# Fitting a nanobody to a carboxymuconolactone decarboxylase-like protein

The surface this nanobody covers is a patch of helices and a short connecting loop, where aromatic and aliphatic side chains lie among charged ones. It belongs to a carboxymuconolactone decarboxylase-like domain-containing protein.

Target sequence: MYKQIDIDNLQHISPKIYELSKSVLFDDIWQREGLDIKTRCFSTMSVLIAQGRYSQLEWHIKNALKEGIQKEQIQELLIHLVFYVGLPNVISALENISEEI

Starting nanobody sequence: QVQLVESGGGVVQPGRSLRLSCAASGFTLFYKEMGWYRQAPGKQRELVASIHGPWGGTNYADSVKGRFTISRDNSKNTMYLQMNSLKPEDTAVYYCATRTKLSKTDRDIYHWGQGTQVTVSS

The predicted pose of the binder on its target:
């Protein structure tokens, strides 16, 4: 069983990585007007699918839903990505997130 | 259009509590840096508390630590400030705000609510 790292235990395990994620990624980059938040969500999900980072993908899908992205749109994203990241990556993503969408 | 509307201000005696609300429209607040600011007459506006993105970190001015709590309810798109053990020094107009970084200039701009008056007096 893998040891799960979440927001609460990341702060204790690696305070510097936690601090950089908060101050640079979320408080700077995600606050920039040049790309809207939903587009940033879709871009992030696409990269995580391509890299096979399915536990991080699940976290970002849950947050995207809270931002107002529709489950149907995430399903459409997966369809779109079949020929860009490969069918195996899309199937593996579905195996990890199908209950969320 | 981005709009922030504060409510919950009033006149209270020292030691009492108030809860301020900031209803957001035109954007969803979950990923946004949000904050409460206050301005007393003749003074500059100062940060009271802030809450940050999905990682949920909070910051507080030293003068309010342990007494004030910032929170949010994403389902209502609303941010809150719970103010306990109020002091006369807390008397001010309280504003909620969100920060956006302008991509062309790398400068921050703030979107402000209209403010709600909090008066702590006997």
């Amino acid at each position: 069983m893998y040891k799960q790292i979440d927001i609460d235990n990341l702060q204790h395990i690696s305070p510097k990585i936690y601090e950089l994620s908060k101050s640079v990624l979320f408080d700077d980059i995600w606050q920039r007007e040049g790309l809207d938040i939903k587009t940033r969500c879709f871009s992030t999900m696409s990269v995580l699918i391509a890299q096979g980072r399915y536990s991080q993908l699940e976290w970002h899908i849950k947050n995207a839903l809270k931002e107002g992205i529709q489950k149907e749109q995430i399903q459409e994203l997966l369809i779109h990505l079949v020929f860009y990241v490969g069918l195996p990556n899309v199937i593996s993503a579905l195996e990890n997130i199908s209950e969320e969408i | 259009q981005v709009q922030l509307v504060e409510s919950g201000g009033g006149v209270v005696q020292p030691g009492r509590s108030l809860r301020l609300s900031c209803a957001a429209s035109g954007f969803t607040l979950f990923y946004k840096e949000m904050g409460w600011y206050r301005q007393a007459p003749g003074k500059q506006r100062e940060l009271v508390a802030s809450i940050h993105g999905p990682w949920g970190g909070t910051n507080y001015a030293d003068s309010v630590k342990g007494r004030f709590t910032i929170s949010r309810d994403n389902s209502k798109n609303t941010m809150y400030l719970q103010m306990n053990s109020l002091k006369p020094e807390d008397t001010a107009v309280y504003y909620c705000a969100t920060r956006t970084k302008l991509s062309k200039t790398d400068r921050d701009i703030y979107h402000w609510g209209q403010g709600t008056q909090v008066t702590v007096s006997s």

All structures and binding effects here come from computer modelling, and none is measured. Each step ranks a variant against the incumbent, the best design so far, from which it is made. Numbering runs sequentially along each chain and follows no antibody scheme. Target residues are always marked as the target's; all others are the binder's.

## Step 1: G57D

Q: Gly57 in CDR2 only grazes target Tyr18. Does G57D strengthen binding?

A: No, predicted binding stays about the same, and the incumbent remains. Asp57 forms a salt bridge with target Lys22, while binder Glu33 loses its backbone hydrogen bond to target Gln31. The gain and loss may offset each other.

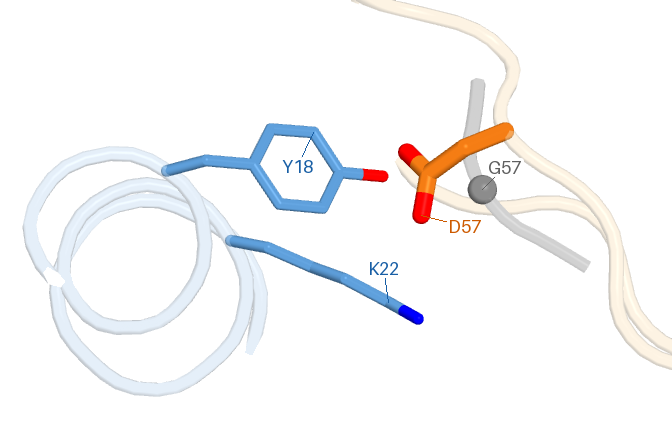
G57D beside target Tyr18 and Lys22, with the old side chain gray, the new one orange and target residues blue. Dashes in these pictures mark polar contacts in a single prediction; a bond that most other predictions lack is treated as absent in the text.

## Step 2: R99K and K101T

Q: In CDR3, Arg99 hydrogen-bonds to the backbone of target Asp27. Lys101 rests against target Asp28 and Arg32 and pairs backbone to backbone with target Gln31 and Glu33. Should R99K with K101T be considered a gain-of-binding variant?

A: No, it loses heavily in predicted binding and is dropped. No reliable bound arrangement emerges, and the effects of the two substitutions cannot be separated.

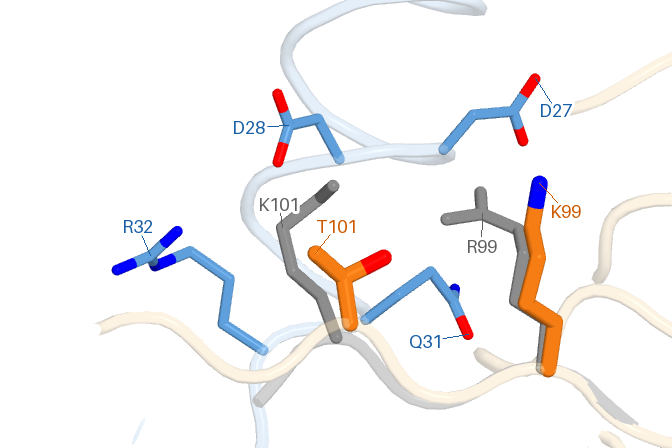
R99K and K101T laid onto the incumbent's pose, near target Asp27, Asp28, Gln31 and Arg32.

## Step 3: R99N

Q: Does R99N alone, replacing the arginine that bonds to the backbone of target Asp27, leave binding unchanged?

A: No, predicted binding goes down sharply, so Arg99 stays. The variant cannot be placed with confidence. Asparagine can donate hydrogen bonds, but it is uncharged and probably too short to reach the same partner.

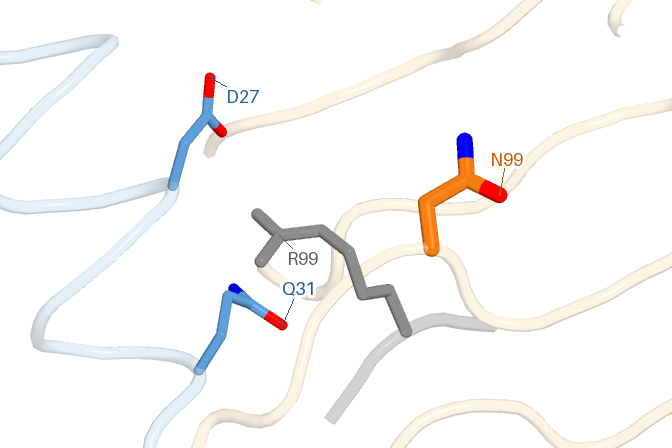
R99N laid onto the incumbent's pose, near target Asp27 and Gln31.

## Step 4: Y31N

Q: Tyr31 in CDR1 nestles among target Trp30, Ile37, Cys41, Asn63 and Glu67, and its backbone bonds to target Gln31. Up, down or flat: how does Y31N affect binding?

A: Far down in the prediction, and Tyr31 is kept. The new contacts are uncertain, but a small amide probably cannot fill the space that the aromatic ring occupies.

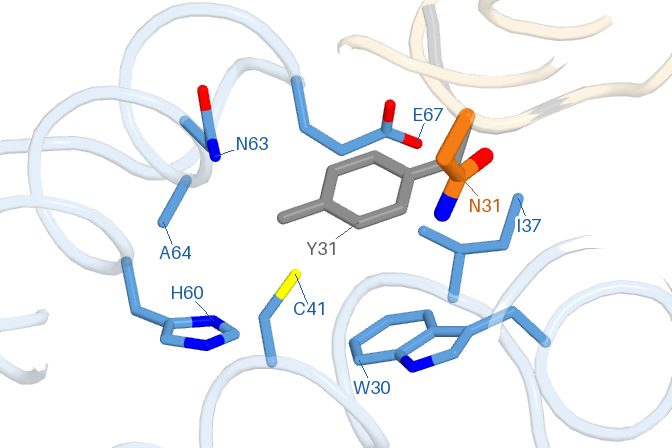
Y31N laid onto the incumbent's pose, among target Trp30, Ile37, Cys41, Asn63 and Glu67.

## Step 5: H52F

Q: His52 in CDR2 touches target Lys22 and hydrogen-bonds to target Asp27. Would H52F make the binder better?

A: Probably not; predicted binding looks worse, and His52 stays. The modelled placement is unreliable. A likely cause is that phenylalanine offers the nearby carboxylate no hydrogen bond.

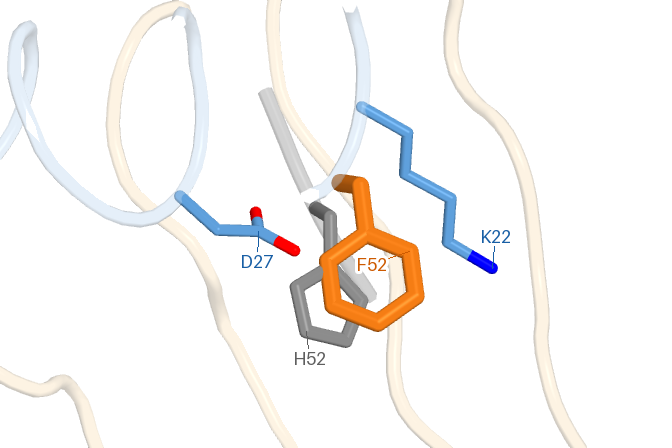
H52F beside target Lys22 and Asp27.

## Step 6: K101R

Q: Lys101 lies along target Asp28 and Arg32. Does K101R strengthen binding?

A: No, computed binding hardly moves, and the incumbent stands. Arg101 keeps the packing and backbone pairing and adds a salt bridge to target Asp28. Either long, positive side chain seems to serve, and the extra ion pair brings no evident benefit.

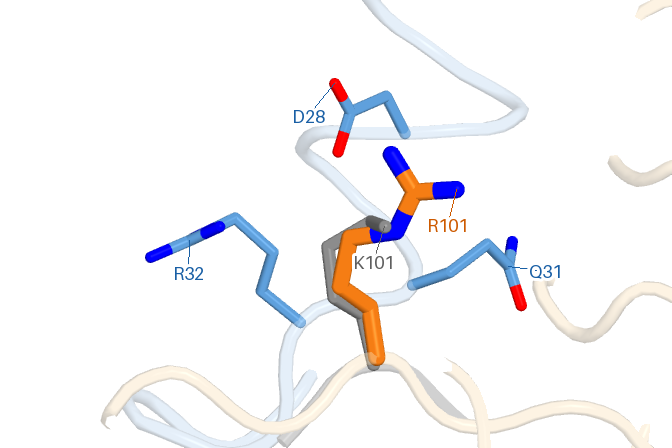
K101R beside target Asp28, Gln31 and Arg32.

## Step 7: F30Q

Q: Phe30 in CDR1 leans on target Asn63 and Lys66. Does F30Q count as a gain of binding?

A: No, the predicted loss is large, and the variant is set aside. It has no dependable bound structure. A flat, rigid ring may fit against this helix in a way that flexible glutamine cannot.

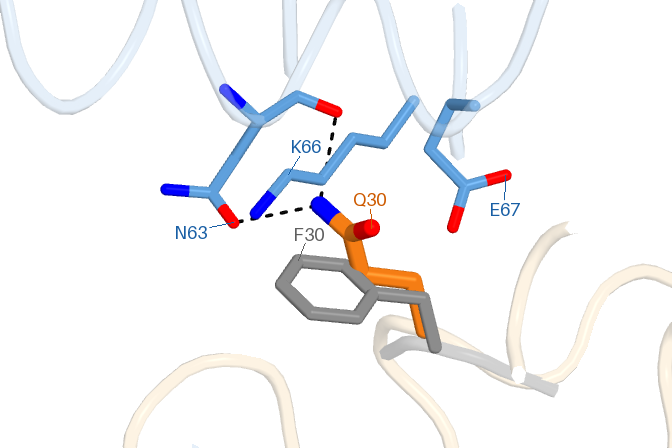
F30Q beside target Asn63, Lys66 and Glu67.

## Step 8: Y31F and K101R

Q: Tyr31 sits among target Trp30, Ile37 and Cys41, and Lys101 against target Asp28 and Arg32. Does Y31F with K101R leave binding unchanged?

A: No, predicted binding falls steeply, and neither substitution is kept. Since K101R alone is neutral, suspicion falls on Y31F. The tyrosine hydroxyl appears to matter, though the incumbent's contacts show no bonding partner for it and the variant's are uncertain.

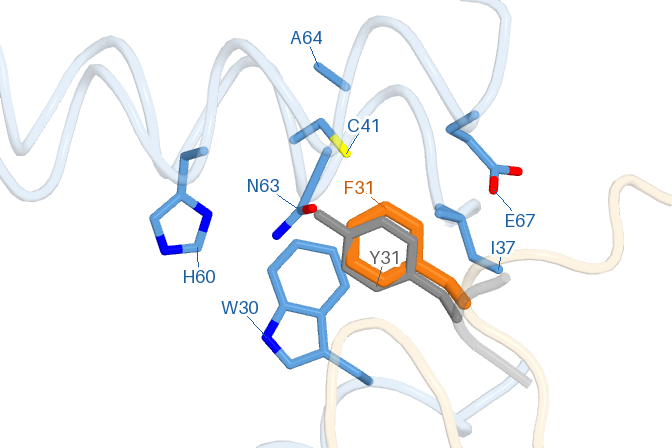
Y31F among target Trp30, Ile37, Cys41, His60 and Glu67.

## Step 9: L102S

Q: Leu102 in CDR3 rests on target Glu33. Does L102S send binding up or down, or leave it flat?

A: Flat, by prediction, so the incumbent holds. Ser102 only brushes target Arg32 and Glu33. Thr100 gains a hydrogen bond to target Glu33, while Lys32 loses contact with target Ile37. The leucine's bulk seems dispensable.

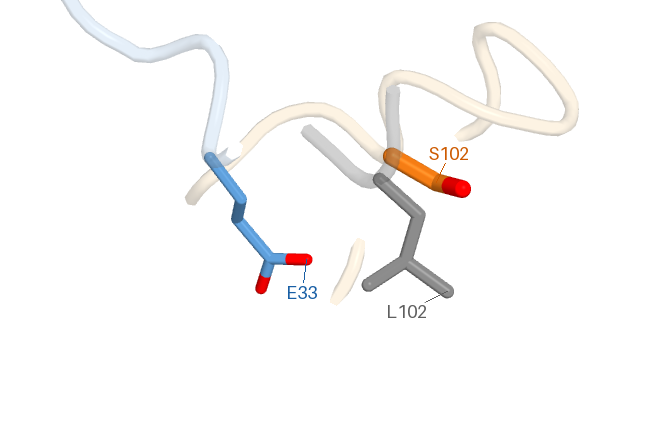
L102S beside target Glu33.

## Step 10: G57A

Q: Gly57 has only glancing contact with target Tyr18. Would G57A make the binder better?

A: Probably not; modelled binding looks unchanged, and Gly57 stays. Alanine reaches target Lys22, but binder Glu33 loses its backbone bond to target Gln31, possibly the same trade as in step 1.

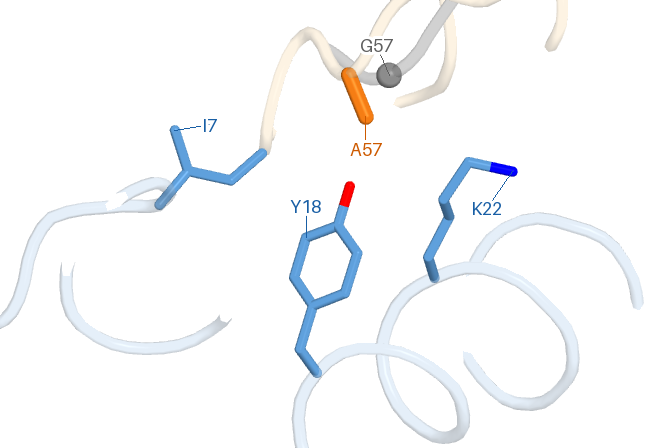
G57A near target Ile7, Tyr18 and Lys22.

## Step 11: W55F and T100R

Q: Trp55 in CDR2 covers target Ile7, Leu10, Phe26 and Trp59, and Thr100 in CDR3 touches target Glu33. Does W55F with T100R strengthen binding?

A: No, predicted binding gets much weaker, and the pair is discarded. No trustworthy complex results. Phenylalanine may be too small for this hydrophobic patch, but the bulky arginine could also be responsible.

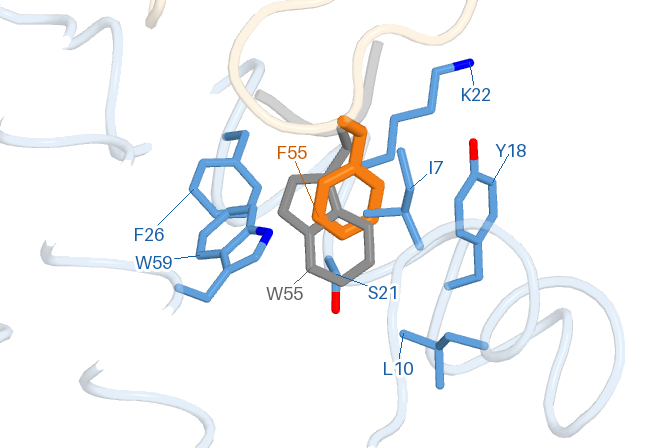
W55F among target Ile7, Leu10, Phe26 and Trp59.

## Step 12: T28G and E33V

Q: In CDR1, Thr28 hydrogen-bonds to target Glu67, while binder Glu33 lies close to target Asp27 and bonds through its backbone to target Gln31. Should T28G with E33V be considered a gain-of-binding variant?

A: Yes, it gains predicted binding and becomes the incumbent. Val33 keeps the backbone bond and fits against target Asp27 and Gln31. Gly28 scarcely meets target Glu67, which now bonds to the backbones of binder Phe30 and Tyr31. Trp55 also reaches target Lys22.

Valine plausibly relieves repulsion between two carboxylates, and glycine may let the loop settle closer. Neither is tested alone, so the credit belongs to the pair.

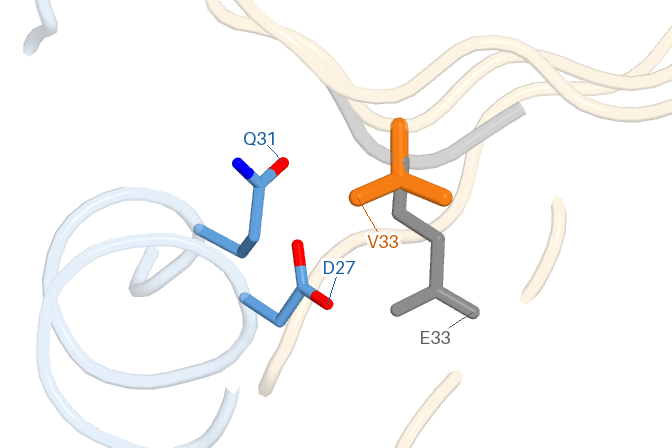
E33V beside target Asp27 and Gln31.

## Step 13: F30H

Q: Phe30 contacts target Asn63 and Lys66, with its backbone now bonded to target Glu67. Does F30H leave binding unchanged?

A: No, predicted binding goes up, and F30H is carried forward. His30 keeps those contacts, hydrogen-bonds to target Asn63 and packs against target Glu67, although Tyr31 loses its backbone bond to that glutamate. Given glutamine's failure in the earlier background, the site seems to favor a ring that can also hydrogen-bond.

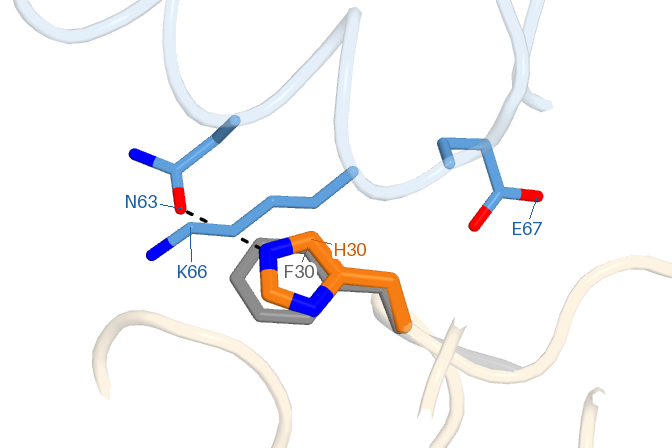
F30H beside target Asn63, Lys66 and Glu67.

## Step 14: Y31M and T100L

Q: Tyr31 still lies among target Trp30, Ile37 and Cys41, and Thr100 against target Glu33. Up, down or flat: how does Y31M with T100L affect binding?

A: Down, by a large predicted margin, so the incumbent stays. The binder's position becomes uncertain. Losing tyrosine is the likelier cause, in line with steps 4 and 8, though T100L may contribute.

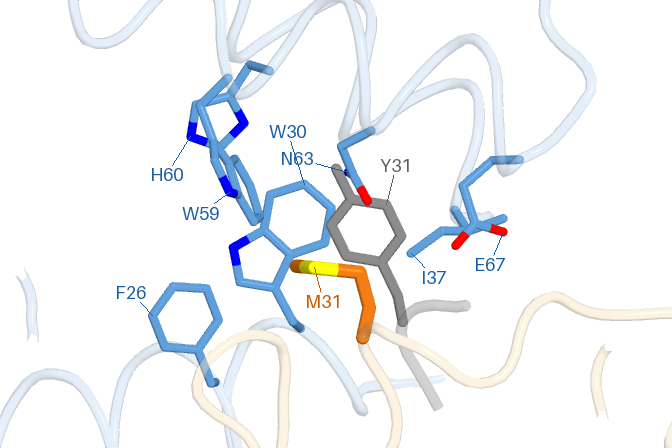
Y31M among target Phe26, Trp30, Ile37, Trp59 and Asn63.

## Step 15: G56I and R99W

Q: Gly56 in CDR2 skims target Lys22, and Arg99 bonds to the backbone of target Asp27. Would G56I with R99W make the binder better?

A: Probably not; it looks far worse in the prediction and is dropped. No convincing placement is found. Isoleucine may crowd or strain the loop, and tryptophan lacks arginine's charge and flexible reach. Either could explain the loss.

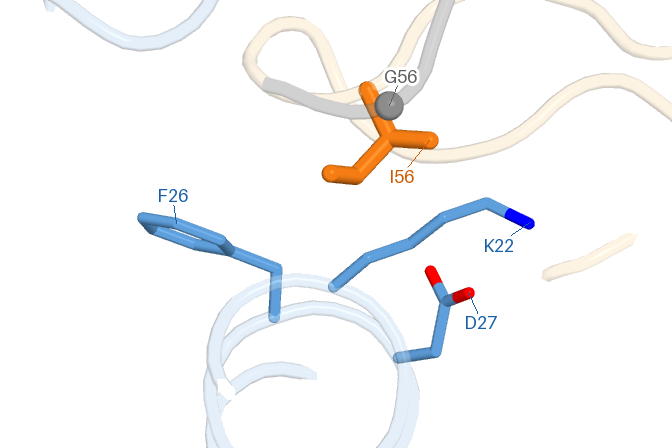
G56I near target Lys22, Phe26 and Asp27.

## Step 16: H30Y and S103P

Q: His30 engages target Asn63, Lys66 and Glu67. Ser103 in CDR3 hydrogen-bonds to the backbone of target Gly34 and, through its own backbone, to target Arg32. Does H30Y with S103P strengthen binding?

A: No, computed binding gets weaker, and neither is adopted. Tyr30 still bonds to target Asn63 but loses target Glu67. Pro103 rests on target Glu33 without either of serine's hydrogen bonds. Elsewhere, Lys32 parts from target Ile37 and Trp55 from target Leu10. The lost bonds probably matter, but the blame cannot be assigned to one substitution.

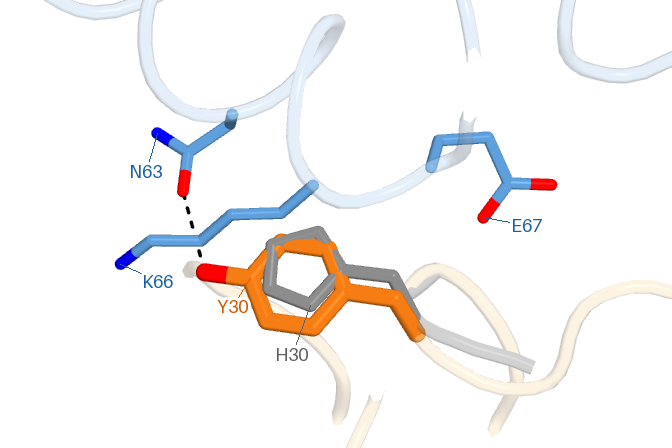
H30Y beside target Asn63, Lys66 and Glu67.

## Step 17: K101Y

Q: In this incumbent, Lys101 touches target Arg32 and pairs with the backbone of target Gln31 and Glu33. Is K101Y a gain-of-binding variant?

A: No, it loses predicted binding, so Lys101 stays. Tyr101 keeps the same contacts, and His52 even gains a hydrogen bond to target Lys22, so the contacts do not explain the loss. Positive charge near target Asp28 may matter, which would fit the tolerance of arginine.

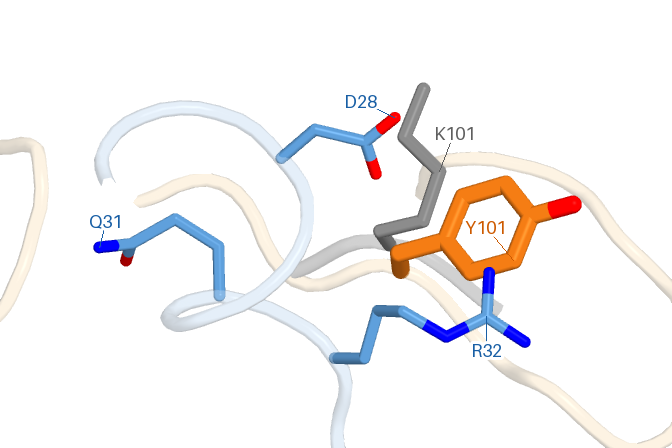
K101Y beside target Asp28, Gln31 and Arg32.

## Step 18: L29I

Q: Leu29 in CDR1 hardly reaches target Glu67. Does L29I leave binding unchanged?

A: Yes, it is essentially unchanged in the model, and the incumbent remains. Ile29 is just as peripheral, so exchanging similar hydrophobic side chains probably alters little that the target meets.

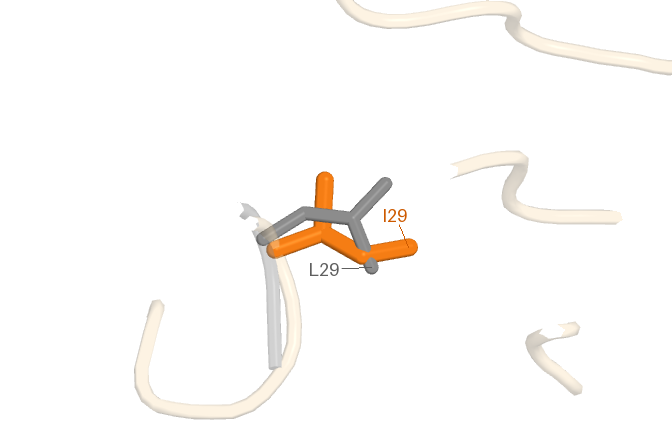
L29I, with no target residue close enough to be drawn.

## Step 19: G57D

Q: Gly57 has no steady contact with the target in the current incumbent. Up, down or flat: how does G57D affect binding here?

A: Up, in the prediction, and this variant becomes the incumbent. Asp57 lies against target Lys22, and Pro54 regains contact with target Phe26. Opposite charges may help, although no salt bridge is seen.

The same substitution is neutral in step 1, where it costs binder position 33 its backbone bond to target Gln31. Here Val33 keeps that bond, which may explain why the effect depends on the background.

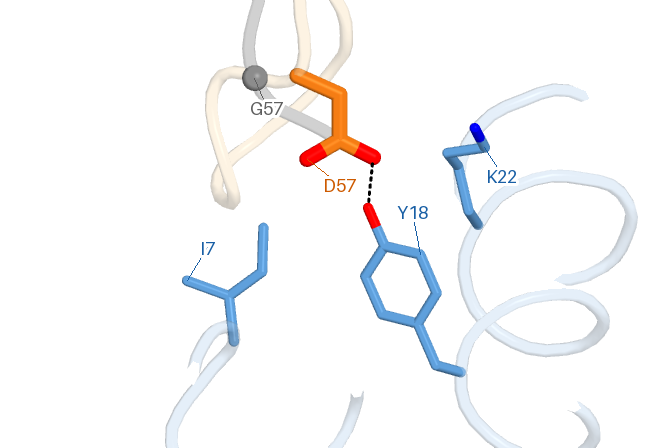
G57D near target Ile7, Tyr18 and Lys22.

## The resulting design

The best design overall is the step 19 variant, carrying T28G, F30H, E33V and G57D. Its predicted binding is far better than that of the start, and its interface is modelled with confidence.

Final nanobody sequence: QVQLVESGGGVVQPGRSLRLSCAASGFGLHYKVMGWYRQAPGKQRELVASIHGPWGDTNYADSVKGRFTISRDNSKNTMYLQMNSLKPEDTAVYYCATRTKLSKTDRDIYHWGQGTQVTVSS

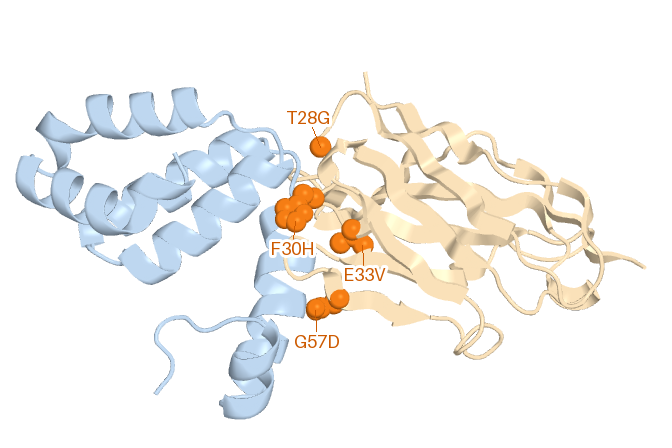
The whole final complex, with the target pale blue, the binder pale orange and the side chains that differ from the start as orange spheres.

## What this target wants from a binder

The predictions favor two aromatic anchors. Tyr31 fits among target Trp30, Ile37 and Cys41, and every variant that replaces it fares far worse, even with phenylalanine. Trp55, helped by Pro54, covers the hydrophobic patch around target Phe26 and Trp59, though its only replacement comes in a pair.

Around the acidic target Asp27 and Asp28, they favor hydrogen-bond donors and positive charge: His52, Arg99, and lysine or arginine at 101. Neutral valine at binder position 33, together with glycine at 28, is preferred to glutamate and threonine. Position 30 does best with histidine, a polar ring facing target Asn63, and with these CDR1 changes in place, aspartate at 57 suits target Lys22.

Along the target's loop, the model keeps the backbone pairing of Lys101, the hydrogen bonds of Ser103 and a salt bridge from Asp106 to target Arg32. Positions 29 and 102 tolerate the substitutions tried.

The predictions argue against small or flexible replacements for the rings at 30 and 31, a nonpolar ring at 52, and loss of the long, basic side chains at 99 and 101. On the less direct evidence of paired substitutions, they also disfavor an acid facing target Asp27, bulk at 56 and proline at 103.